The binder covers a surface made of two helices, neighbouring strands and short loops, where aromatic side chains lie among charged ones. This surface belongs to a universal stress protein from Spirulina, possibly to one domain of it.

Target: MDKTPDQAIPFAEPKAITRILVAVDPRNTNPQVFAQALHLAQLHQSELHICHCLHDLLPPASGAFAGGSLGMYGGSFSPELFEQSQSLIQQEWERVNLWLQQFIDQAQSQGVKATAHHGEGDPGFYICKAAQDWHADLVVVGRRGRSGISEMLMGSVSNHVVHHAPCAVFVVQ

Starting nanobody (VHH): QVQLVESGGGLVQVGGSLRLSCVVSGSDFSSYFVGWYRQAPGKRREMVADIFSDGDTVYAGSVKGRFTISRDNAKKTSYLQMNNVKPEDTGVYYCRLLEGEGYWGQGTQVTVSS

Predicted complex (target, then binder):
């Protein structure tokens, strides 16, 4: 019971970090999240994958569509408001694509091979599944989520990723 | 070497159904997730659905409850079942295999008519 195990420590060589996935969010823009991921990719000569999950995609079309609550504000469906809501949905997808391209361009300017994609759904779940299927060696996330304050200091997305990612996680303050 | 071929597009009436297929060659397929995207005339390509290697799925809100994505790893094929189609579902549908830099098919046209 009080015998001390062998004192020699079998120090390991570090595993190569060849594929880094970074989760970005235009609504919670800690610029260090991407900056640190890009820097790590430069140092390790890693491929960088930029991931965004559209959780609260669009102002509710049903809000502008107020006709979804018929009778509440005037009681009629407006084809013009419906078209506006569809146009806003399309505009947001276009903005995300253009926005993601800026990250790719920045990585390219630093000599880092980068790709991006975005999906829709629960961000923490999506990030972990993308990391698994892209075979990421490291996931980089910010500590705080978009809403931030509930349950104190850790965002729900970063908390989920830390607990469920299939690889090492780098949490950027 | 990786090739994706979409098929199954065509003309469909509002409220109708259509099934798209994406056959992949030159890839392991089973280890990577597949996304379906669409592009309406004059608009940019947008996500429709993703299916991960283990079968989990994610859908765009505009198609959730109406579209079903699936995969058959033995046939290296992904399917997109489109039910209760609407005019706004009109467009060119692409599949994407997220292996390395990502691969796209050439697309299949879906046209929803009233």
């Amino acid at each position: 019971m009080d015998k001390t195990p062998d004192q020699a420590i079998p120090f390991a060589e570090p595993k190569a970090i060849t594929r880094i996935l970074v989760a970005v969010d235009p609504r919670n823009t800690n610029p260090q999240v991407f900056a640190q991921a890009l820097h790590l990719a430069q140092l390790h000569q890693s491929e960088l994958h930029i991931c965004h999950c559209l959780h609260d995609l669009l102002p509710p079309a049903s809000g502008a569509f107020a006709g979804g609550s018929l009778g509440m504000y005037g009681g009629s469906f407006s084809p013009e408001l419906f078209e506006q809501s569809q146009s806003l949905i399309q505009q947001e997808w276009e903005r995300v694509n253009l926005w993601l391209q800026q990250f790719i361009d920045q990585a390219q300017s630093q000599g880092v091979k980068a790709t991006a994609h975005h999906g829709e759904g629960d961000p923490g779940f999506y990030i972990c599944k993308a990391a698994q299927d892209w075979h990421a060696d490291l996931v980089v996330v910010g500590r705080r989520g978009r809403s931030g304050i509930s349950e104190m200091l850790m965002g729900s997305v970063s908390n989920h990723v830390v607990h469920h990612a299939p690889c090492a996680v780098f949490v950027v303050q | 070497q990786v090739q994706l071929v979409e098929s199954g597009g065509g003309l469909v009436q509002v409220g109708g159904s259509l099934r798209l297929s994406c056959v992949v060659s030159g890839s392991d397929f089973s280890s990577y997730f597949v996304g379906w995207y669409r592009q309406a005339p004059g608009k940019r390509r947008e996500m429709v659905a993703d299916i991960f290697s283990d079968g989990d799925t994610v859908y765009a809100g505009s198609v959730k409850g109406r579209f079903t994505i699936s995969r058959d790893n033995a046939k290296k094929t992904s399917y997109l079942q489109m039910n209760n189609v609407k005019p706004e579902d009109t467009g060119v549908y692409y599949c994407r295999l997220l292996e390395g830099e990502g691969y796209w098919g050439q697309g299949t046209q879906v046209t929803v008519s009233s």

All structures and binding effects here are computed, and none is measured. Numbering runs sequentially along each chain, without an antibody scheme. Each variant makes two replacements in the binder and is compared with the parent, the best design so far. The first parent has no reliable modelled position on the target.

## Positions 52 and 101

What does F52→W + E101→L do? Predicted affinity decreases. The CDR2 ring grows and CDR3 trades an acid for a hydrophobic side chain. Neither design docks convincingly, so contacts cannot explain the drop.

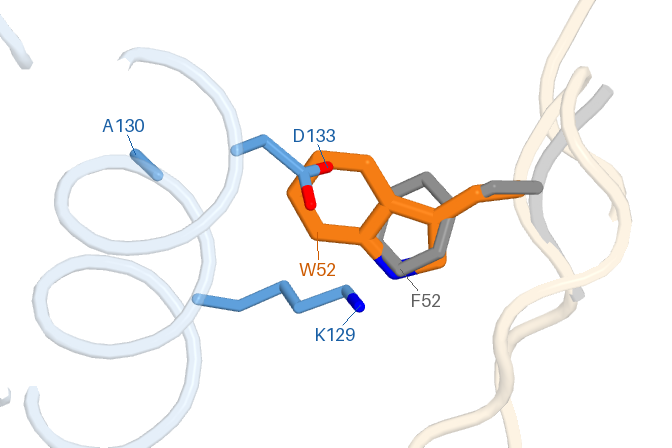
F52→W near target K129, A130 and D133, with the old binder overlaid on the new pose (old side chain gray, new orange, target residues blue). Only one of the repeated predictions is pictured each time, with dashes for its possible hydrogen bonds; the text goes by what most predictions agree on, which may be fewer bonds.

## Positions 53 and 98

How does S53→F + L98→M fare? It scores below the parent. A bulky ring replaces a small CDR2 hydroxyl, and CDR3 gets a more flexible hydrophobic side chain. The pose remains too uncertain to suggest a cause.

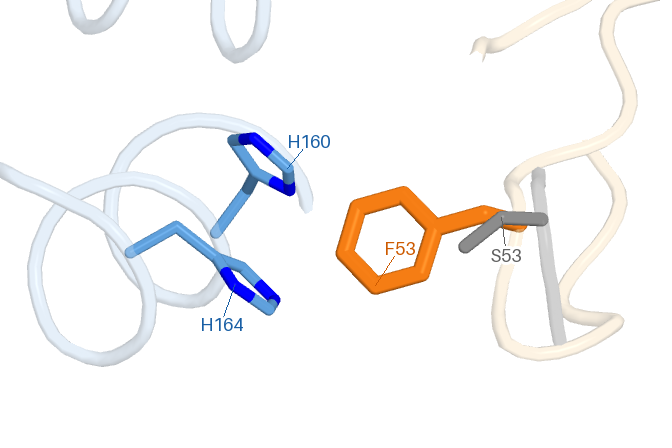
S53→F near target H160 and H164, with the old binder overlaid on the new pose.

## Positions 96 and 98

What follows from R96→I + L98→R? Predicted binding is reduced. The pair shifts a positive charge two places along CDR3, again with no dependable interface to interpret.

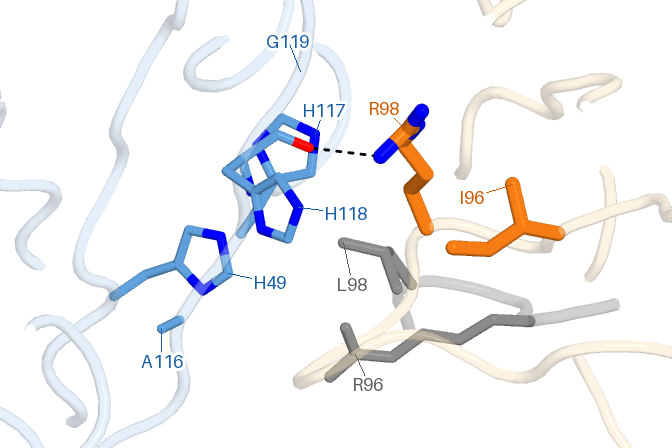
R96→I + L98→R near target H49 and A116 to G119.

## Positions 31 and 59

What about S31→R + Y59→H? Predicted affinity increases, and a credible pose appears. R31 in CDR1 grazes target D133 and H135, while H59 in CDR2 brushes target E120. Both may suit these acidic surroundings, though such light contacts hardly explain the gain. This variant becomes the parent.

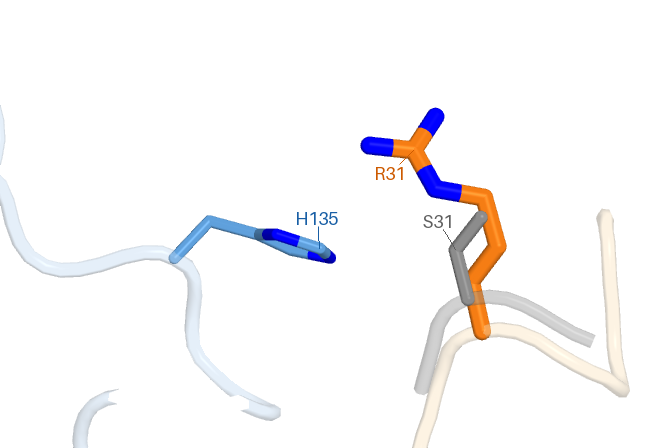
S31→R beside target H135.

## Positions 32 and 102

How does Y32→H + G102→D compare? It is predicted to stabilize the complex and is carried forward. In CDR1, Y32 lay against target H135; the smaller H32 instead hydrogen-bonds to the backbone of target D133, while binder R31 settles against H135. In CDR3, D102 rests on target T115, where glycine had no lasting contact. These gains may outweigh a lost hydrogen bond from the binder's G100 backbone to target W134.

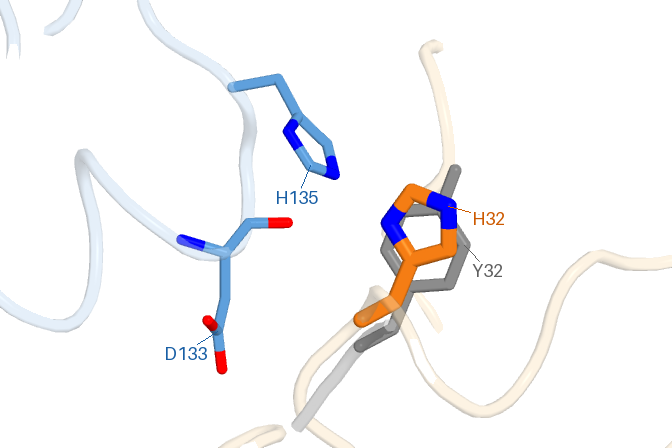
Y32→H beside target D133 and H135.

## Positions 98 and 100

What happens with L98→Y + G100→Y? Predicted affinity decreases sharply, and the pose becomes unreliable. The parent's L98 nestles against target H49, T115 and W134, while its G100 skims target R19, E47, K113 and W134. Two added rings may crowd this part of CDR3.

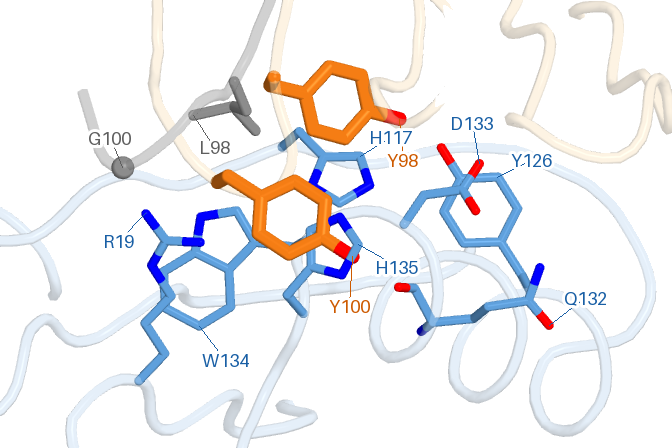
L98→Y + G100→Y overlaid on the parent's pose, near target R19, H117 and W134.

## Positions 31 and 96

What is the effect of R31→P + R96→L? It is expected to hurt badly, leaving no convincing pose. The parent's R31 meets target H135 through packing and a backbone hydrogen bond, which proline could disturb. Its R96 in CDR3 hydrogen-bonds to the backbone of target A116, something a leucine side chain cannot do.

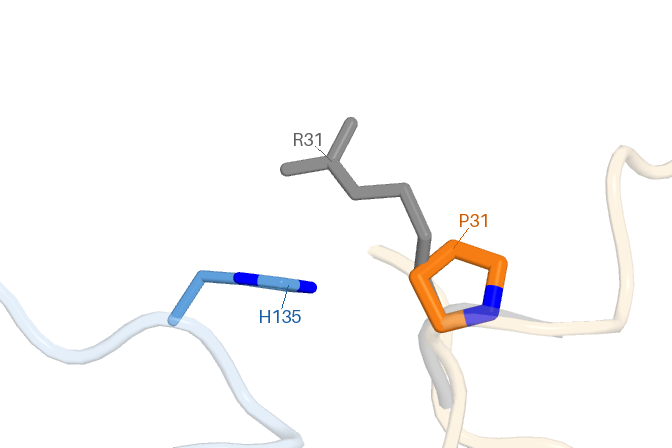
R31→P overlaid on the parent's pose, beside target H135.

## Positions 96 and 100

Where does R96→I + G100→D rank? It scores far below the parent and docks uncertainly. Isoleucine also cannot keep the bond to target A116. Aspartate brings bulk and charge near target R19 and E47, where glycine's small size may matter.

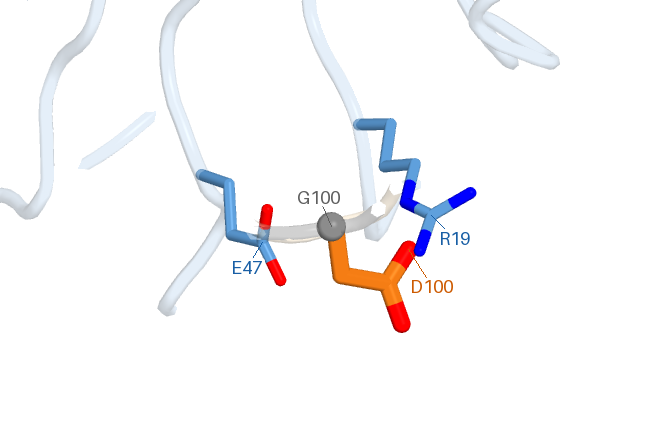
G100→D overlaid on the parent's pose, near target R19 and E47.

## Positions 33 and 56

What does F33→Y + D56→N change? Predicted binding is greatly reduced, with no trustworthy pose. F33 in CDR1 presses on target H117 and D133, perhaps leaving no room for a hydroxyl. D56 in CDR2 lies against target F125 and K129 and forms a salt bridge with the lysine, which neutral asparagine cannot preserve.

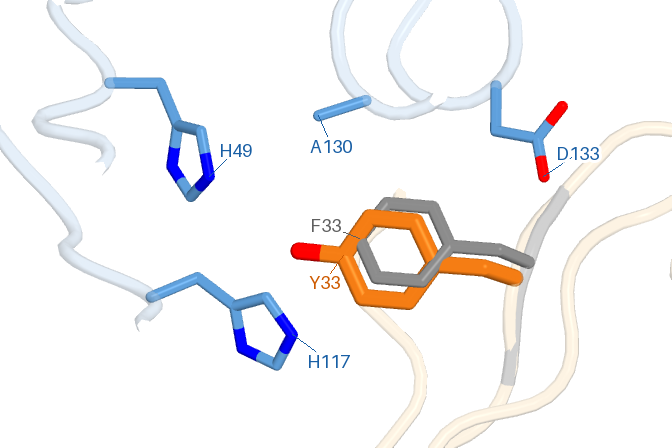
F33→Y among target H49, H117, A130 and D133.

## Positions 99 and 102

How does E99→H + D102→L perform? It is predicted to destabilize the complex strongly. CDR3 loses two acids: position 99 gives up a faint contact with target R19, and position 102 leaves target T115 to graze A116. Binder R96 also loses its bond to A116. New packing of binder F33 on target A130 and binder R44 on target E94 apparently cannot compensate.

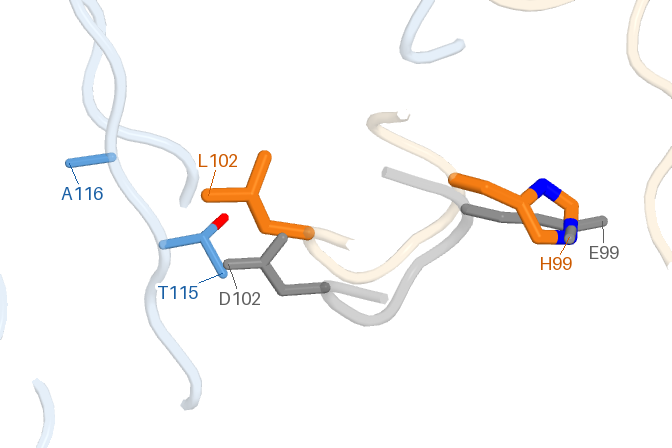
E99→H + D102→L near target T115 and A116.

## Positions 31 and 101

What comes of R31→V + E101→Y? Predicted affinity falls steeply, and the docking is unresolved. Valine may be too short to cover target H135 as arginine does. In CDR3, E101 packs against target K113 and pairs with its charge, a salt bridge tyrosine cannot supply.

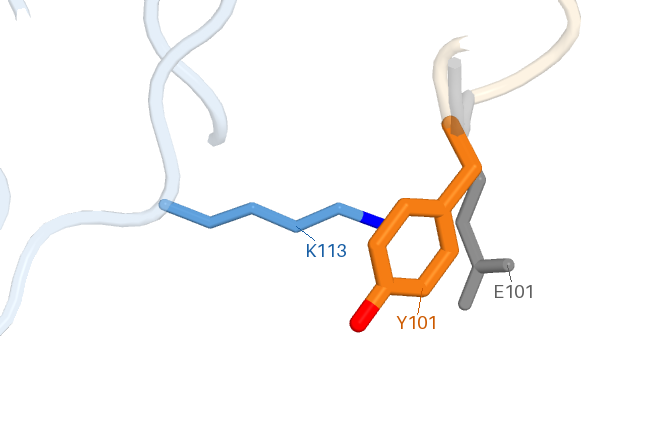
E101→Y overlaid on the parent's pose, beside target K113.

## Positions 56 and 102

What does D56→G + D102→G bring? It scores far below the parent, without a settled pose. Glycines remove the side chains that met target F125, K129 and T115, including a salt bridge to K129, and may also loosen both loops.

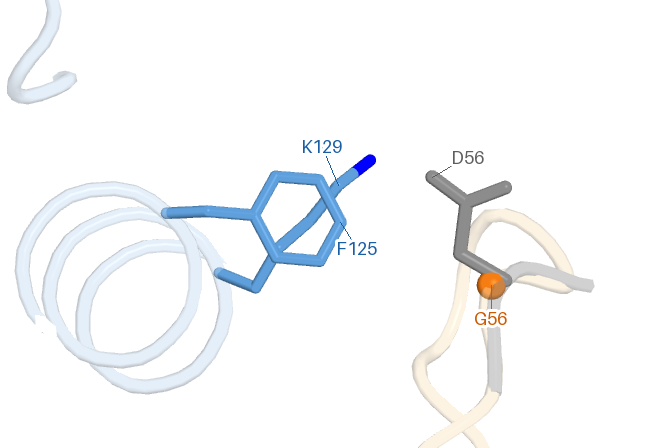
D56→G overlaid on the parent's pose, near target F125 and K129.

## Positions 52 and 100

How does F52→N + G100→Y turn out? Predicted binding is much weaker, and no clear pose survives. F52 in CDR2 spreads across target Y126, K129 and D133, a helical surface that small, polar asparagine probably covers poorly. Tyrosine may again crowd binder position 100.

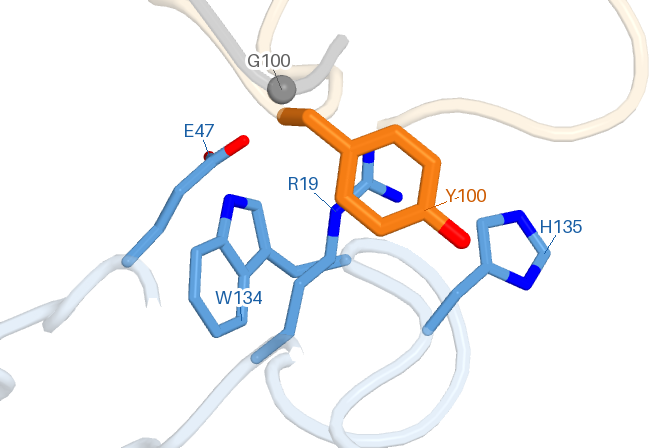
G100→Y overlaid on the parent's pose, near target R19, E47, W134 and H135.

## Positions 31 and 53

What results from R31→D + S53→A? The pair is expected to hurt severely, and its placement is doubtful. S53 in CDR2 hydrogen-bonds to target D133 through both backbone and hydroxyl, and alanine lacks the hydroxyl. Aspartate replaces the arginine lying on target H135 and might be repelled by nearby D133.

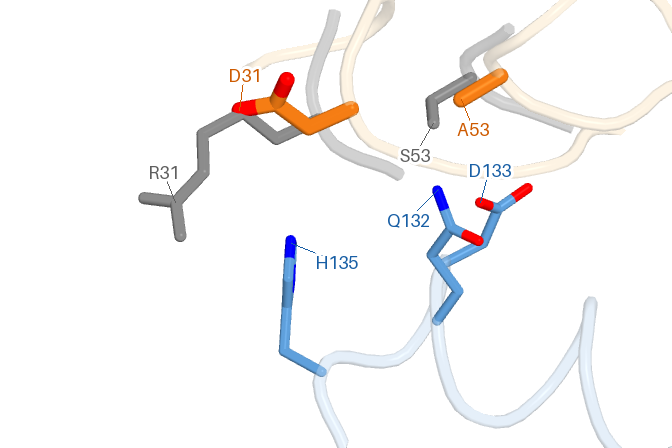
R31→D + S53→A near target Q132, D133 and H135.

## Positions 57 and 101

What does T57→Y + E101→D do? Predicted binding is improved, and this variant becomes the parent. The shorter D101 keeps the salt bridge to target K113 but loses the packing. Position 57 in CDR2 has no persistent target contact before or after, while binder D50 now leans on target Y126. A subtle repositioning may help, but neither replacement can be credited alone.

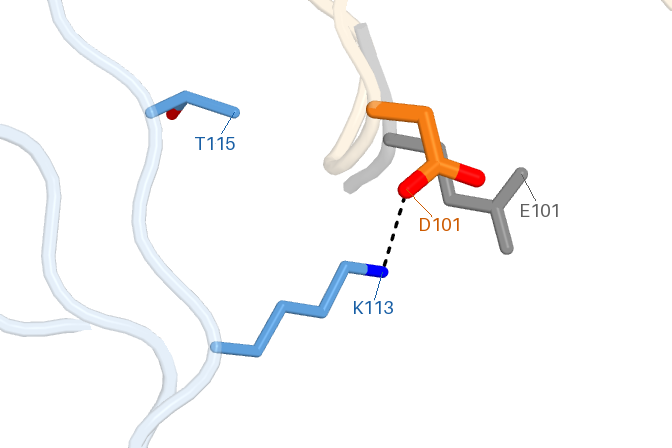
E101→D beside target K113 and T115.

## Positions 54 and 58

How does D54→Y + V58→M compare? Predicted affinity decreases greatly, leaving the pose in doubt. Tyrosine removes CDR2's second salt bridge to target K129. Compact V58 sits against target F125 and Y126, where the longer methionine may fit less well.

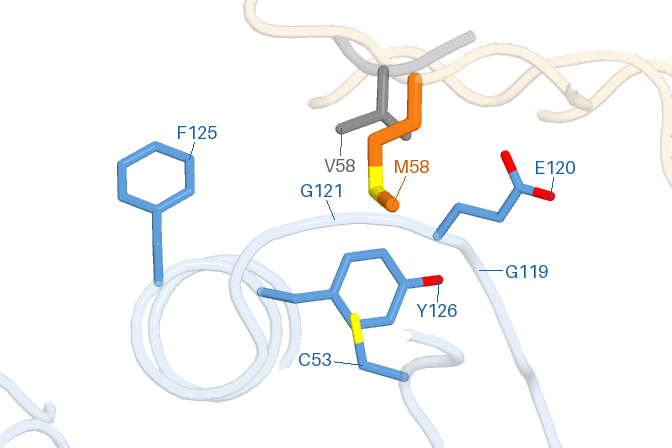
V58→M near target E120, F125 and Y126.

## Positions 52 and 100 again

What happens with F52→Y + G100→E? It scores far below the parent and lacks a credible pose. Tyrosine keeps the ring that meets target Y126, K129 and D133, but adds a hydroxyl near that acid. Glutamate, like the other replacements for binder G100, may be too large.

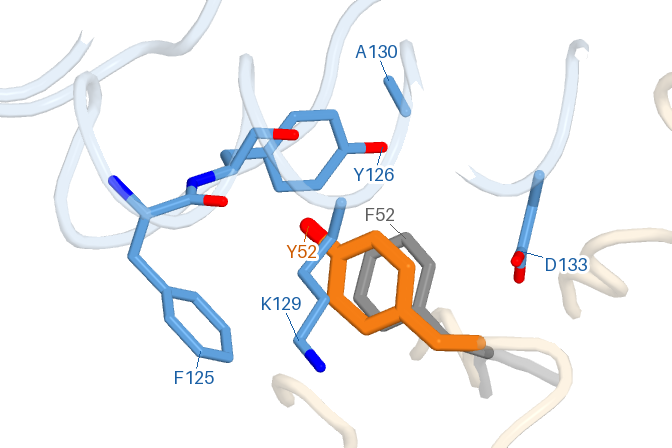
F52→Y overlaid on the parent's pose, near target Y126, K129 and D133.

## Positions 31 and 52

What follows from R31→H + F52→E? It is predicted to destabilize the complex severely, with no reliable docking. Histidine may not reproduce arginine's fit on target H135. Glutamate removes the ring spanning target Y126 and K129 and could repel target D133.

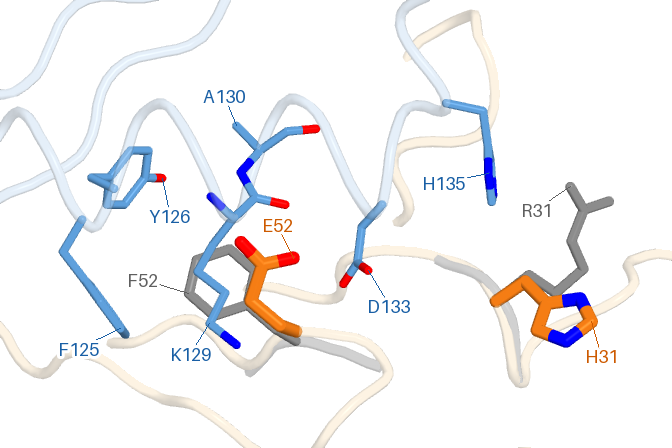
R31→H + F52→E overlaid on the parent's pose, near target Y126, K129, D133 and H135.

## What the target wants

The best design carries S31→R + Y32→H + T57→Y + Y59→H + E101→D + G102→D. It scores far above the start, and its modelled interface is moderately confident.

Final nanobody: QVQLVESGGGLVQVGGSLRLSCVVSGSDFSRHFVGWYRQAPGKRREMVADIFSDGDYVHAGSVKGRFTISRDNAKKTSYLQMNNVKPEDTGVYYCRLLEGDDYWGQGTQVTVSS

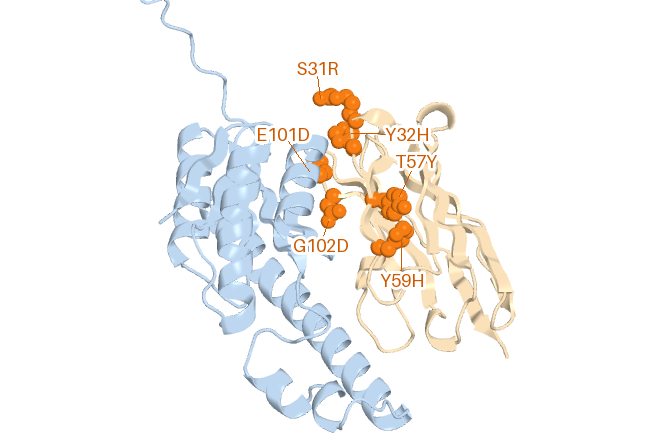
The final complex, with the target pale blue, the binder pale orange and side chains differing from the start as orange spheres.

Because replacements came in pairs, preferences at single positions are inferences. Along the target's F125 to D133 helix, the predictions favor phenylalanines at binder positions 33 and 52 and a compact valine at 58. They favor acids at 54 and 56 facing target K129, and an aspartate at 50 bonding to target Y126. Target D133 takes hydrogen bonds from binder H32, S53 and the F33 backbone, while binder R31 covers target H135.

In CDR3, the predictions favor R96 bonding to the backbone of target A116, leucine at 98 against target H49 and W134, and an acid at 101 for target K113. The unchanged framework adds contacts through binder K43, R44, R45, M47 and G61.

The predictions argue against adding a side chain at binder position 100, replacing R31, R96 or F52, and removing the acids that face the two target lysines.